# Tuning a minibinder against an HxlR-type helix-turn-helix protein

The target is an HTH hxlR-type domain-containing protein from Bacilli, or possibly one domain of it: MNQKKYLNEFDATMQIIQGKWKIMILYELYENPLKRFGELQKYIEDISHKTLSRQLKELEKDGLITKTVYPEVPPRVEYSLTKKGLSLIPLLDMICEWGITHVKREHLERVLCEYEEE

The starting design is a minibinder of 80 residues: SEDEGDGPEELDAHRREKGMKTLKELMARTADEHKKLRGKHAAAVKKGLTKLAERFRMKAAEQLRIYNMSKARLAALEAM

Modelled complex:
């Protein structure tokens, strides 16, 4: 038996988006679409080339992002959200709102969602 | 030359076609979002909700910027 089964819909969703980097990648591609590998690596900081490559492959396998290769010299390779990836953004917005509400600001190294501070 | 072989030219044509599709999809998405945000901006202005109206205006401008960037890149691919 090689087919994966999830315990439930929450487990399935969490396994798709969990981890240190995937939400950051998705949010960046939402706000600044058509990003090259090096641009994502610079944005995230402290992520290795190998780790970023693995994260992008997993996101692509899950149908959340797509890689587009343009016929330039050298070829230009960019990542963007799919329709499925875009449909996650409202969920990520709710997660971010919950975090901003319940986590002290001084404990957040970065704030990723757009909030106007009072 | 025009008849150098099928592999590289077919790969370039395939990449060009997929790239154009991606850019057209992004243009369509950003145009639709821009229209929605312009409507939300107008509604917020009518209600006197100044901070909310400014937020929608800024978001709409960002969608227009992405649309224009995508359009320019699409034109470049069409010119290849």
């Amino acid at each position: 038996m090689n087919q994966k089964k999830y315990l439930n819909e929450f487990d399935a969703t969490m396994q798709i988006i969990q981890g240190k980097w995937k939400i950051m990648i998705l949010y960046e591609l939402y706000e600044n679409p058509l990003k090259r590998f090096g641009e994502l690596q610079k944005y995230i900081e402290d992520i290795s080339h190998k780790t970023l490559s693995r994260q992008l492959k997993e996101l692509e396998k899950d149908g959340l992002i797509t890689k587009t290769v343009y016929p330039e010299v050298p070829p230009r390779v960019e990542y963007s959200l799919t329709k499925k990836g875009l449909s996650l953004i409202p969920l990520l917005d709710m997660i971010c709102e919950w975090g901003i509400t319940h986590v002290k600001r001084e404990h957040l190294e970065r704030v990723l969602c757009e909030y106007e501070e009072e | 030359s025009e008849d150098e072989g099928d592999g590289p030219e077919e790969l370039d044509a395939h990449r060009r076609e997929k790239g154009m599709k991606t850019l057209k999809e992004l243009m369509a998405r950003t145009a639709d979002e821009h229209k929605k945000l312009r409507g939300k901006h107008a509604a917020a202005v009518k209600k006197g909700l100044t901070k909310l109206a400014e937020r929608f205006r800024m978001k709409a401008a960002e969608q227009l910027r992405i649309y224009n960037m995508s359009k320019a890149r699409l034109a470049a691919l069409e010119a290849m």

The site spans several parts of the target. A strand carrying Thr66 through Tyr70 leads into a loop at Pro71, with Arg76 and Glu78 on another strand. Pro33 and Leu34 form a nonpolar patch just beyond a helix ending in Leu29, Tyr30 and Glu31. Thr82, Lys83, Leu86 and the acidic tail around Glu114 complete the surface, which the binder faces with two helices.

Every structure and effect on binding here comes from a prediction model, so each is a plausible guess and none is a measurement. Each variant is made from the running best and compared with it.

1. What happens with phenylalanine in place of the binder's Glu25? The mutation is predicted to be harmful, and the starting design stays. Glu25, on the first helix, has no steady contact with the target, and with phenylalanine there the binder cannot be placed reliably. The contacts offer no explanation.

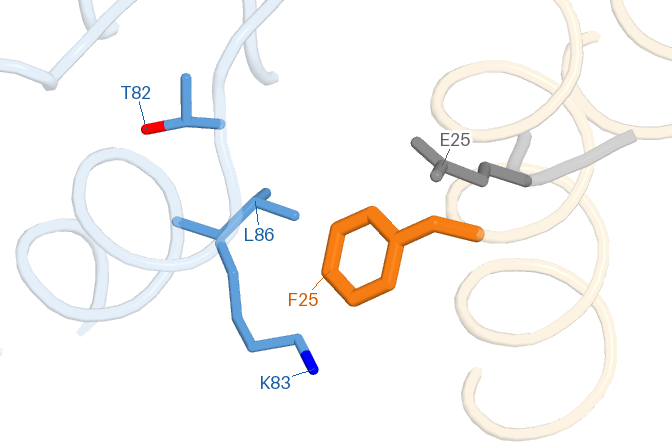
Phenylalanine in place of Glu25, with the old side chain gray, the new one orange, and the target's Thr82, Lys83 and Leu86 blue. Each close-up shows one of several predicted models, with close polar atoms joined by dashes; the text follows the consensus of the predictions, so the two can differ.

2. How does valine fare in place of the binder's Leu26? It is expected to enhance affinity greatly, and this variant becomes the running best. Both side chains rest against the target's Pro33 and Leu34, but the surroundings change. The binder's Arg29 moves its hydrogen bond from the backbone of target Leu81 to that of target Leu29 and meets Pro33, while binder Glu33 gains a hydrogen bond to target Tyr30. Binder Arg16 and Met69 lose their packing. The shorter side chain may let the first helix settle better over the patch.

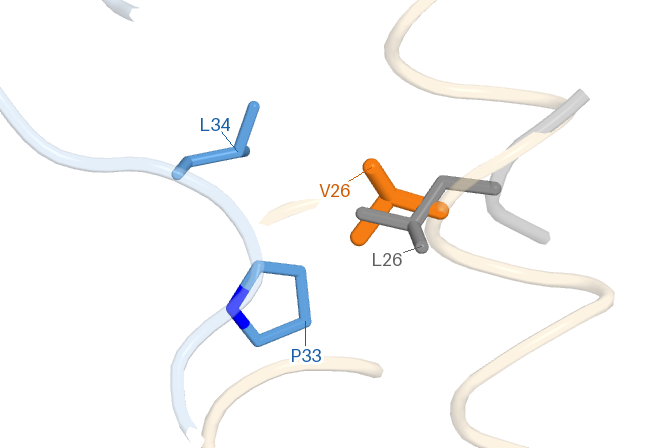
Valine in place of Leu26, beside the target's Pro33 and Leu34.

3. What about leucine in place of the binder's Arg15? This variant is predicted to bind more weakly and is set aside. Arg15, on the first helix, lies across the target's Val69, Tyr70 and Pro71. Leucine keeps Val69 and Pro71 but misses Tyr70, and a new contact between binder Leu52 and target Glu117 apparently does not compensate. Arginine's length and flat tip probably suit the aromatic ring.

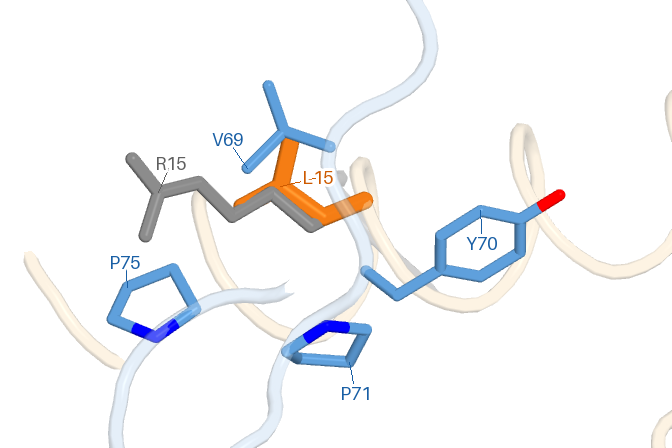
Leucine in place of Arg15, with the target's Val69, Tyr70, Pro71 and Pro75.

4. What does arginine do in place of the binder's Leu23? It is predicted to be severely damaging, so leucine stays. Leu23 sits against the target's Tyr70, whereas the arginine variant yields no trustworthy arrangement of the two proteins. A long, charged side chain plausibly fits poorly into this nonpolar contact.

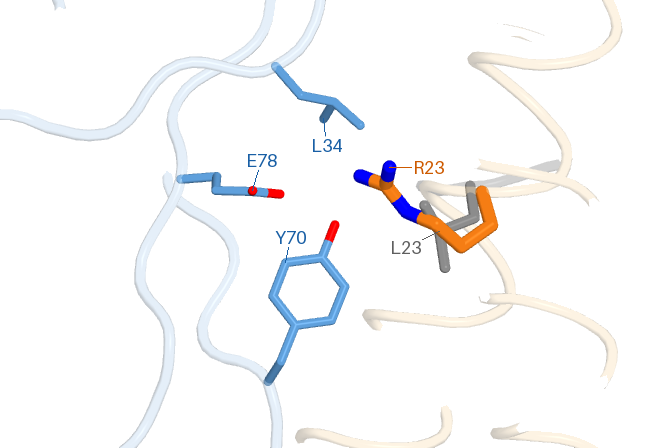
Arginine in place of Leu23, overlaid on the earlier design's pose, with the target's Leu34, Tyr70 and Glu78.

5. What if the binder takes phenylalanine in place of Glu25 together with glutamine in place of Arg29? The pair is predicted to be helpful, and both mutations are carried forward. Where glutamate had no steady partner, Phe25 lies against the target's Thr82, Lys83 and Leu86. Gln29 keeps arginine's contacts with target Pro33 and Leu86, and its hydrogen bond goes to the backbone of target Tyr30 instead of Leu29. Binder Lys18 also gains a hydrogen bond to target Thr66. Phenylalanine was unfavorable in the starting design, so its value seems to depend on Val26, Gln29 or both, perhaps because smaller neighbors leave room for the ring.

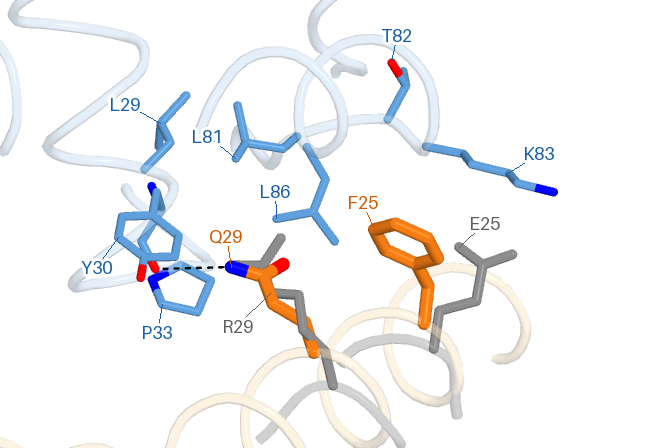
Phenylalanine in place of Glu25 and glutamine in place of Arg29, with target residues including Tyr30, Pro33, Thr82, Lys83 and Leu86.

6. How does threonine do in place of the binder's Arg15? It is expected to reduce affinity, and arginine remains. Threonine still touches the target's Val69, Tyr70 and Pro71, but packing is lost between binder Asp12 and target Pro71, and between binder Arg73 and target Arg76. A short, branched residue may reach the same partners only at some cost to the surrounding fit.

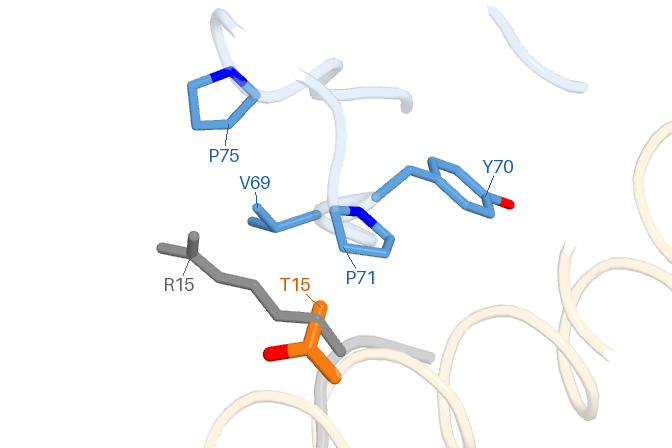
Threonine in place of Arg15, with the target's Val69, Tyr70, Pro71 and Pro75.

7. What comes of aspartate in place of the binder's Phe25? Much weaker binding is predicted, and the running best stands. The ring covered the target's Thr82, Lys83 and Leu86, and with aspartate the model finds no convincing way to seat the binder. A small, charged group is presumably a poor substitute against leucine and the hydrocarbon stem of lysine.

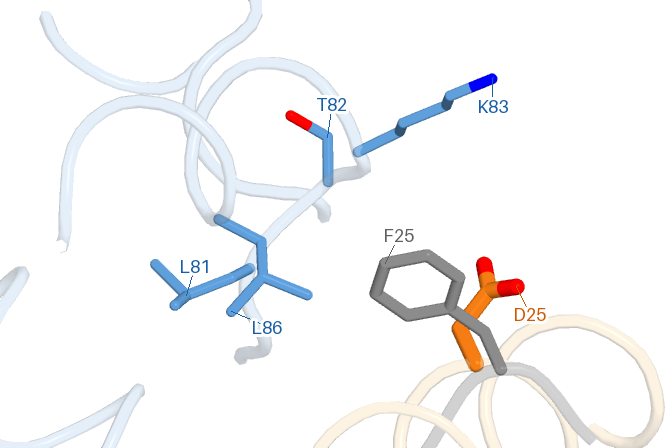
Aspartate in place of Phe25, overlaid on the earlier design's pose, with the target's Leu81, Thr82, Lys83 and Leu86.

8. How does the binder respond to lysine in place of Arg16 and valine in place of Leu23? Together they are predicted to be very harmful, and neither is kept. Lysine only grazes the target's Pro71, as arginine did, and valine still meets target Tyr70, so the contacts do not explain the result. Valine's shorter reach or lower preference for helices could matter, but the two mutations cannot be separated.

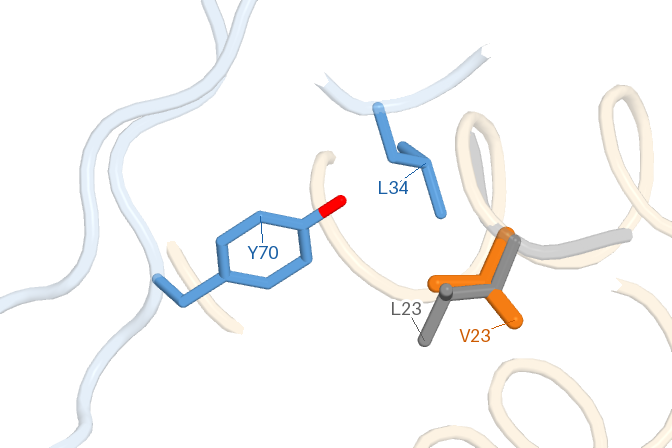
Valine in place of Leu23, near the target's Leu34 and Tyr70.

9. What about serine in place of Phe25 along with histidine in place of Arg55? This binder is expected to lose a great deal of affinity and is dropped. Serine holds none of the ring's contacts with the target's Thr82, Lys83 and Leu86. On the second helix, His55 gives up arginine's faint touch on target Glu114, Tyr115 and Glu117. The binder shifts, and its Arg15 leaves target Tyr70. Losing the ring is the likelier cause, given the aspartate variant, though His55 may contribute.

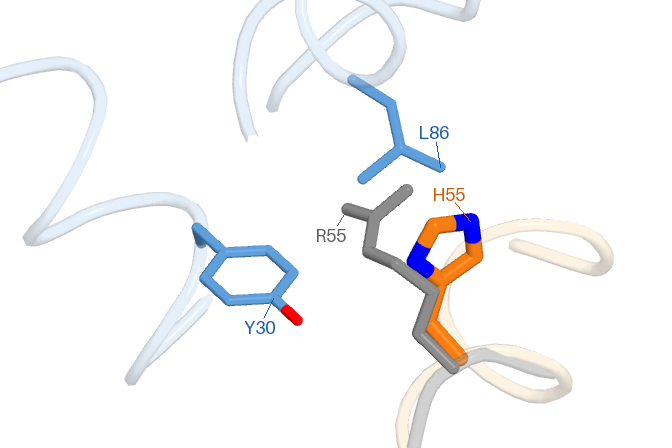
Histidine in place of Arg55, with the old binder overlaid on the new pose and the target's Tyr30 and Leu86 drawn.

10. What is the effect of histidine in place of the binder's Glu33? It is predicted to be advantageous and joins the running best. Glutamate already lay against the target's Tyr30 and hydrogen bonded to it. Histidine does both, adds a hydrogen bond to target Glu114 and touches target Glu31. Elsewhere, binder Lys18 settles against target Thr66, and binder Gln29 bonds to the backbone of target Leu29. Near two target glutamates, a ring that can donate hydrogen bonds probably fits better than another negative charge.

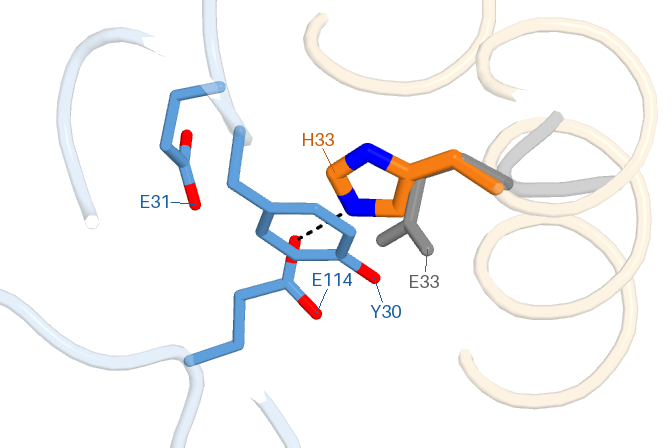
Histidine in place of Glu33, with the target's Tyr30, Glu31 and Glu114.

11. How does proline fare in place of the binder's Arg73? The prediction is a large drop in affinity, so arginine stays. Arg73, on the second helix, forms a salt bridge with the target's Glu78 and lies against its Arg76 despite their like charges. Proline trades these for a contact with target Tyr70, while binder Arg15 and Lys18 lose packing. Lacking a backbone amide hydrogen, proline may distort the helix as well as remove the salt bridge.

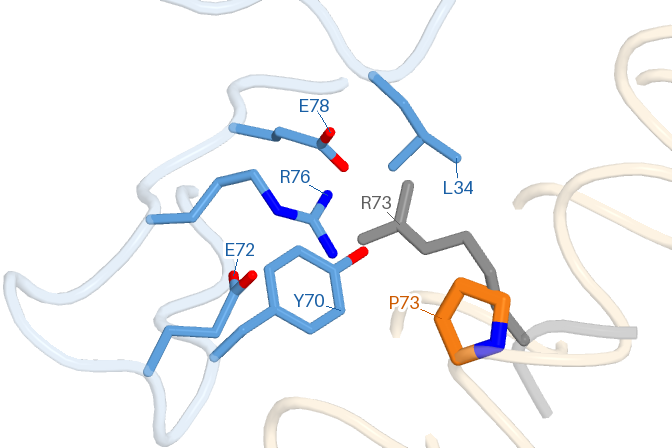
Proline in place of Arg73, with target residues including Tyr70, Arg76 and Glu78.

12. What if the binder has tryptophan in place of Arg15 and arginine in place of Val26? The combination is predicted to be highly damaging and is not adopted. Trp15 keeps the target's Tyr70 and Pro71 but loses Val69. Arg26 stays on target Pro33 and Leu34, adding a salt bridge to Glu78 and a hydrogen bond to Ser80. The binder's Glu9 and Leu11 gain contacts too, but its Lys18, Thr22 and Leu23 lose their packing along the target strand. The bulkier residues may pry the middle of the helix away, a cost the new contacts apparently cannot repay.

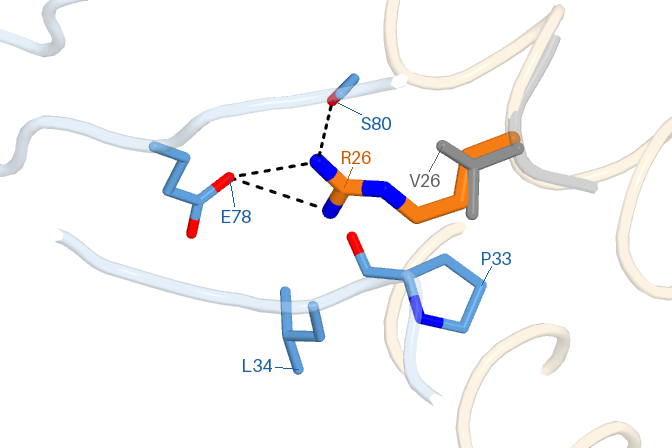
Arginine in place of Val26, with the target's Pro33, Leu34, Glu78 and Ser80.

13. What does asparagine do in place of the binder's Asp12? It is predicted to be harmless, with no clear gain, so the running best is unchanged. Both residues, early in the first helix, rest on the target's Pro71. They are similar in shape, which suggests that this contact does not need the negative charge.

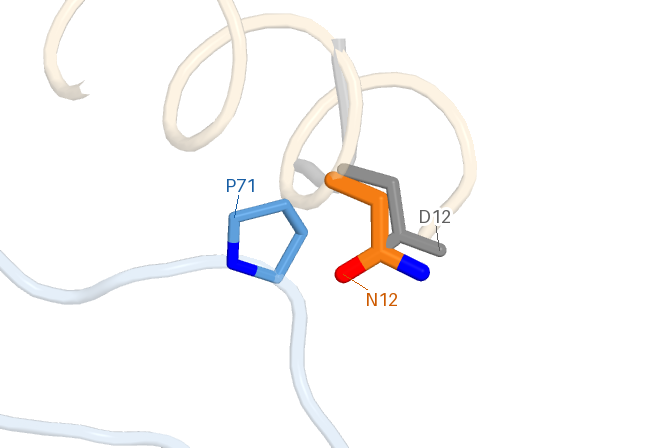
Asparagine in place of Asp12, beside the target's Pro71.

14. What happens with serine in place of Thr22 and methionine in place of His33? This binder is predicted to bind far more weakly and is discarded. Serine still touches the target's Thr68 but lacks threonine's hydrogen bond to it. Methionine stays against target Tyr30, without the hydrogen bonds to Tyr30 and Glu114 or the contact with Glu31. Binder Lys18 also lets go of target Thr66. Losing polar anchors at two places probably accounts for the drop, though each mutation's share is unknown.

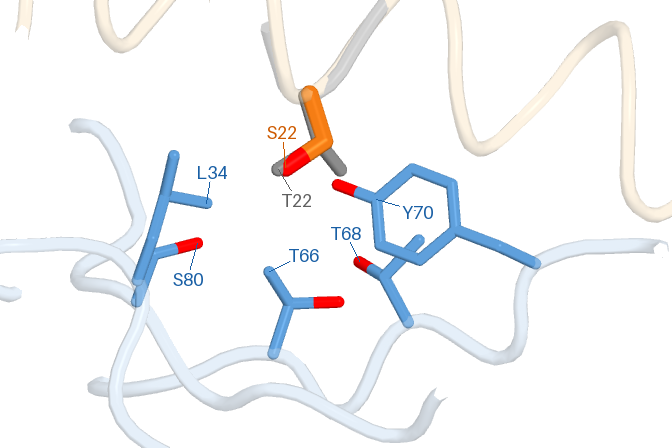
Serine in place of Thr22, with target residues including Thr66, Thr68 and Tyr70.

15. How does the binder do with tyrosine in place of Lys18 and aspartate in place of Arg73? Affinity is expected to fall, and neither mutation goes forward. Tyrosine keeps the hydrogen bond to the target's Thr66, moves its packing to Thr68 and loses the bond to the Lys67 backbone. Aspartate pairs with target Arg76, relieving the like-charge contact but giving up the salt bridge to Glu78. Binder Ile66 gains a contact, while binder Gln29 loses a hydrogen bond. The missing hydrogen bonds or the exchanged salt bridge could be responsible.

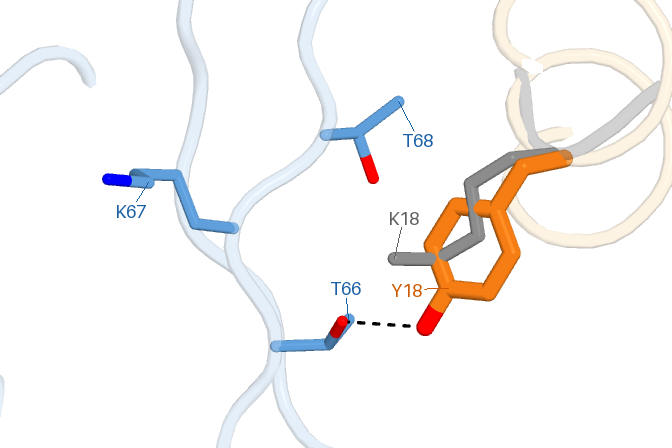
Tyrosine in place of Lys18, with the target's Thr66, Lys67 and Thr68.

16. What comes of histidine in place of Gln63 and valine in place of Leu77, both on the binder's second helix? They are predicted to be strongly harmful, and the running best holds. Histidine preserves glutamine's hydrogen bond to the backbone of target Glu31. Valine loses leucine's hold on target Tyr70 and Pro71, binder Arg15 comes off the same residues, and binder Lys18 loses packing on target Thr66. This points to valine being too short, although it is not tested alone.

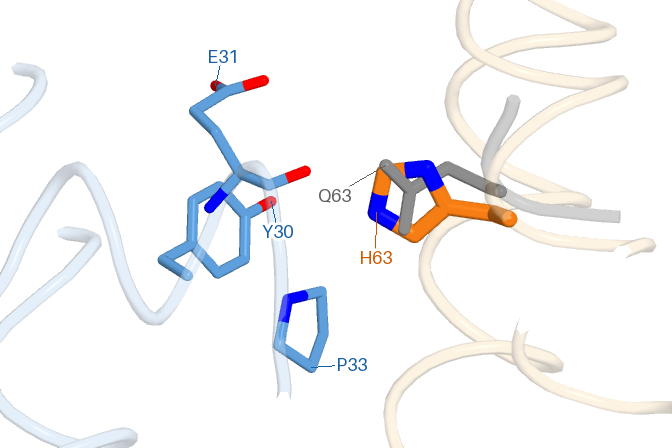
Histidine in place of Gln63, with the target's Tyr30, Glu31 and Pro33.

The best design overall is variant 10, which carries Phe25, Val26, Gln29 and His33. Its interface is modelled with confidence, and it is predicted to bind far more tightly than the start.

Its sequence is: SEDEGDGPEELDAHRREKGMKTLKFVMAQTADHHKKLRGKHAAAVKKGLTKLAERFRMKAAEQLRIYNMSKARLAALEAM

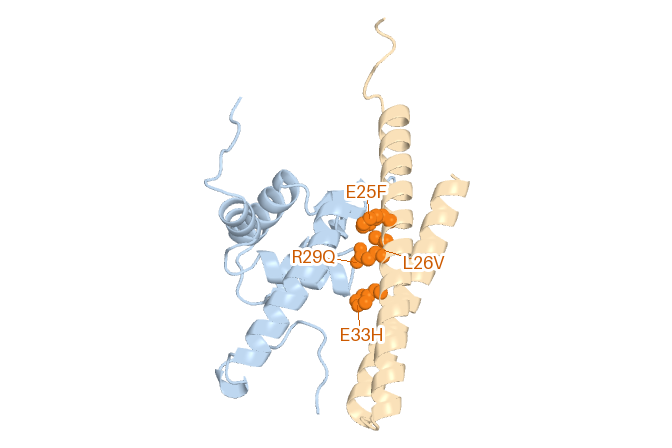
The final complex, with the target pale blue, the binder pale orange and the side chains that differ from the start as orange spheres.

The predictions favor a binder whose first helix carries much of the interface. They prefer a compact valine at 26 on the target's Pro33 and Leu34 and, alongside it, phenylalanine at 25 over target Thr82, Lys83 and Leu86, paired with glutamine at 29 bonding to the target backbone. Histidine at 33 suits target Tyr30 and its acidic neighbors.

Along the target strand, the favored design keeps the hydrogen bonds of binder Lys18 and Thr22, and surrounds target Tyr70 with a long arginine at 15 and leucines at 23 and 77. Binder Arg73 supplies a salt bridge to target Glu78, while position 12 accepts either aspartate or asparagine. The evidence for binder positions 18, 22 and 77 comes only from paired mutations.

The predictions argue against small polar residues at binder position 25 once the ring is established, arginine at 23, shorter side chains around target Tyr70, and proline at 73. They also disfavor bulky replacements that gain new contacts at the expense of the packing along the target strand.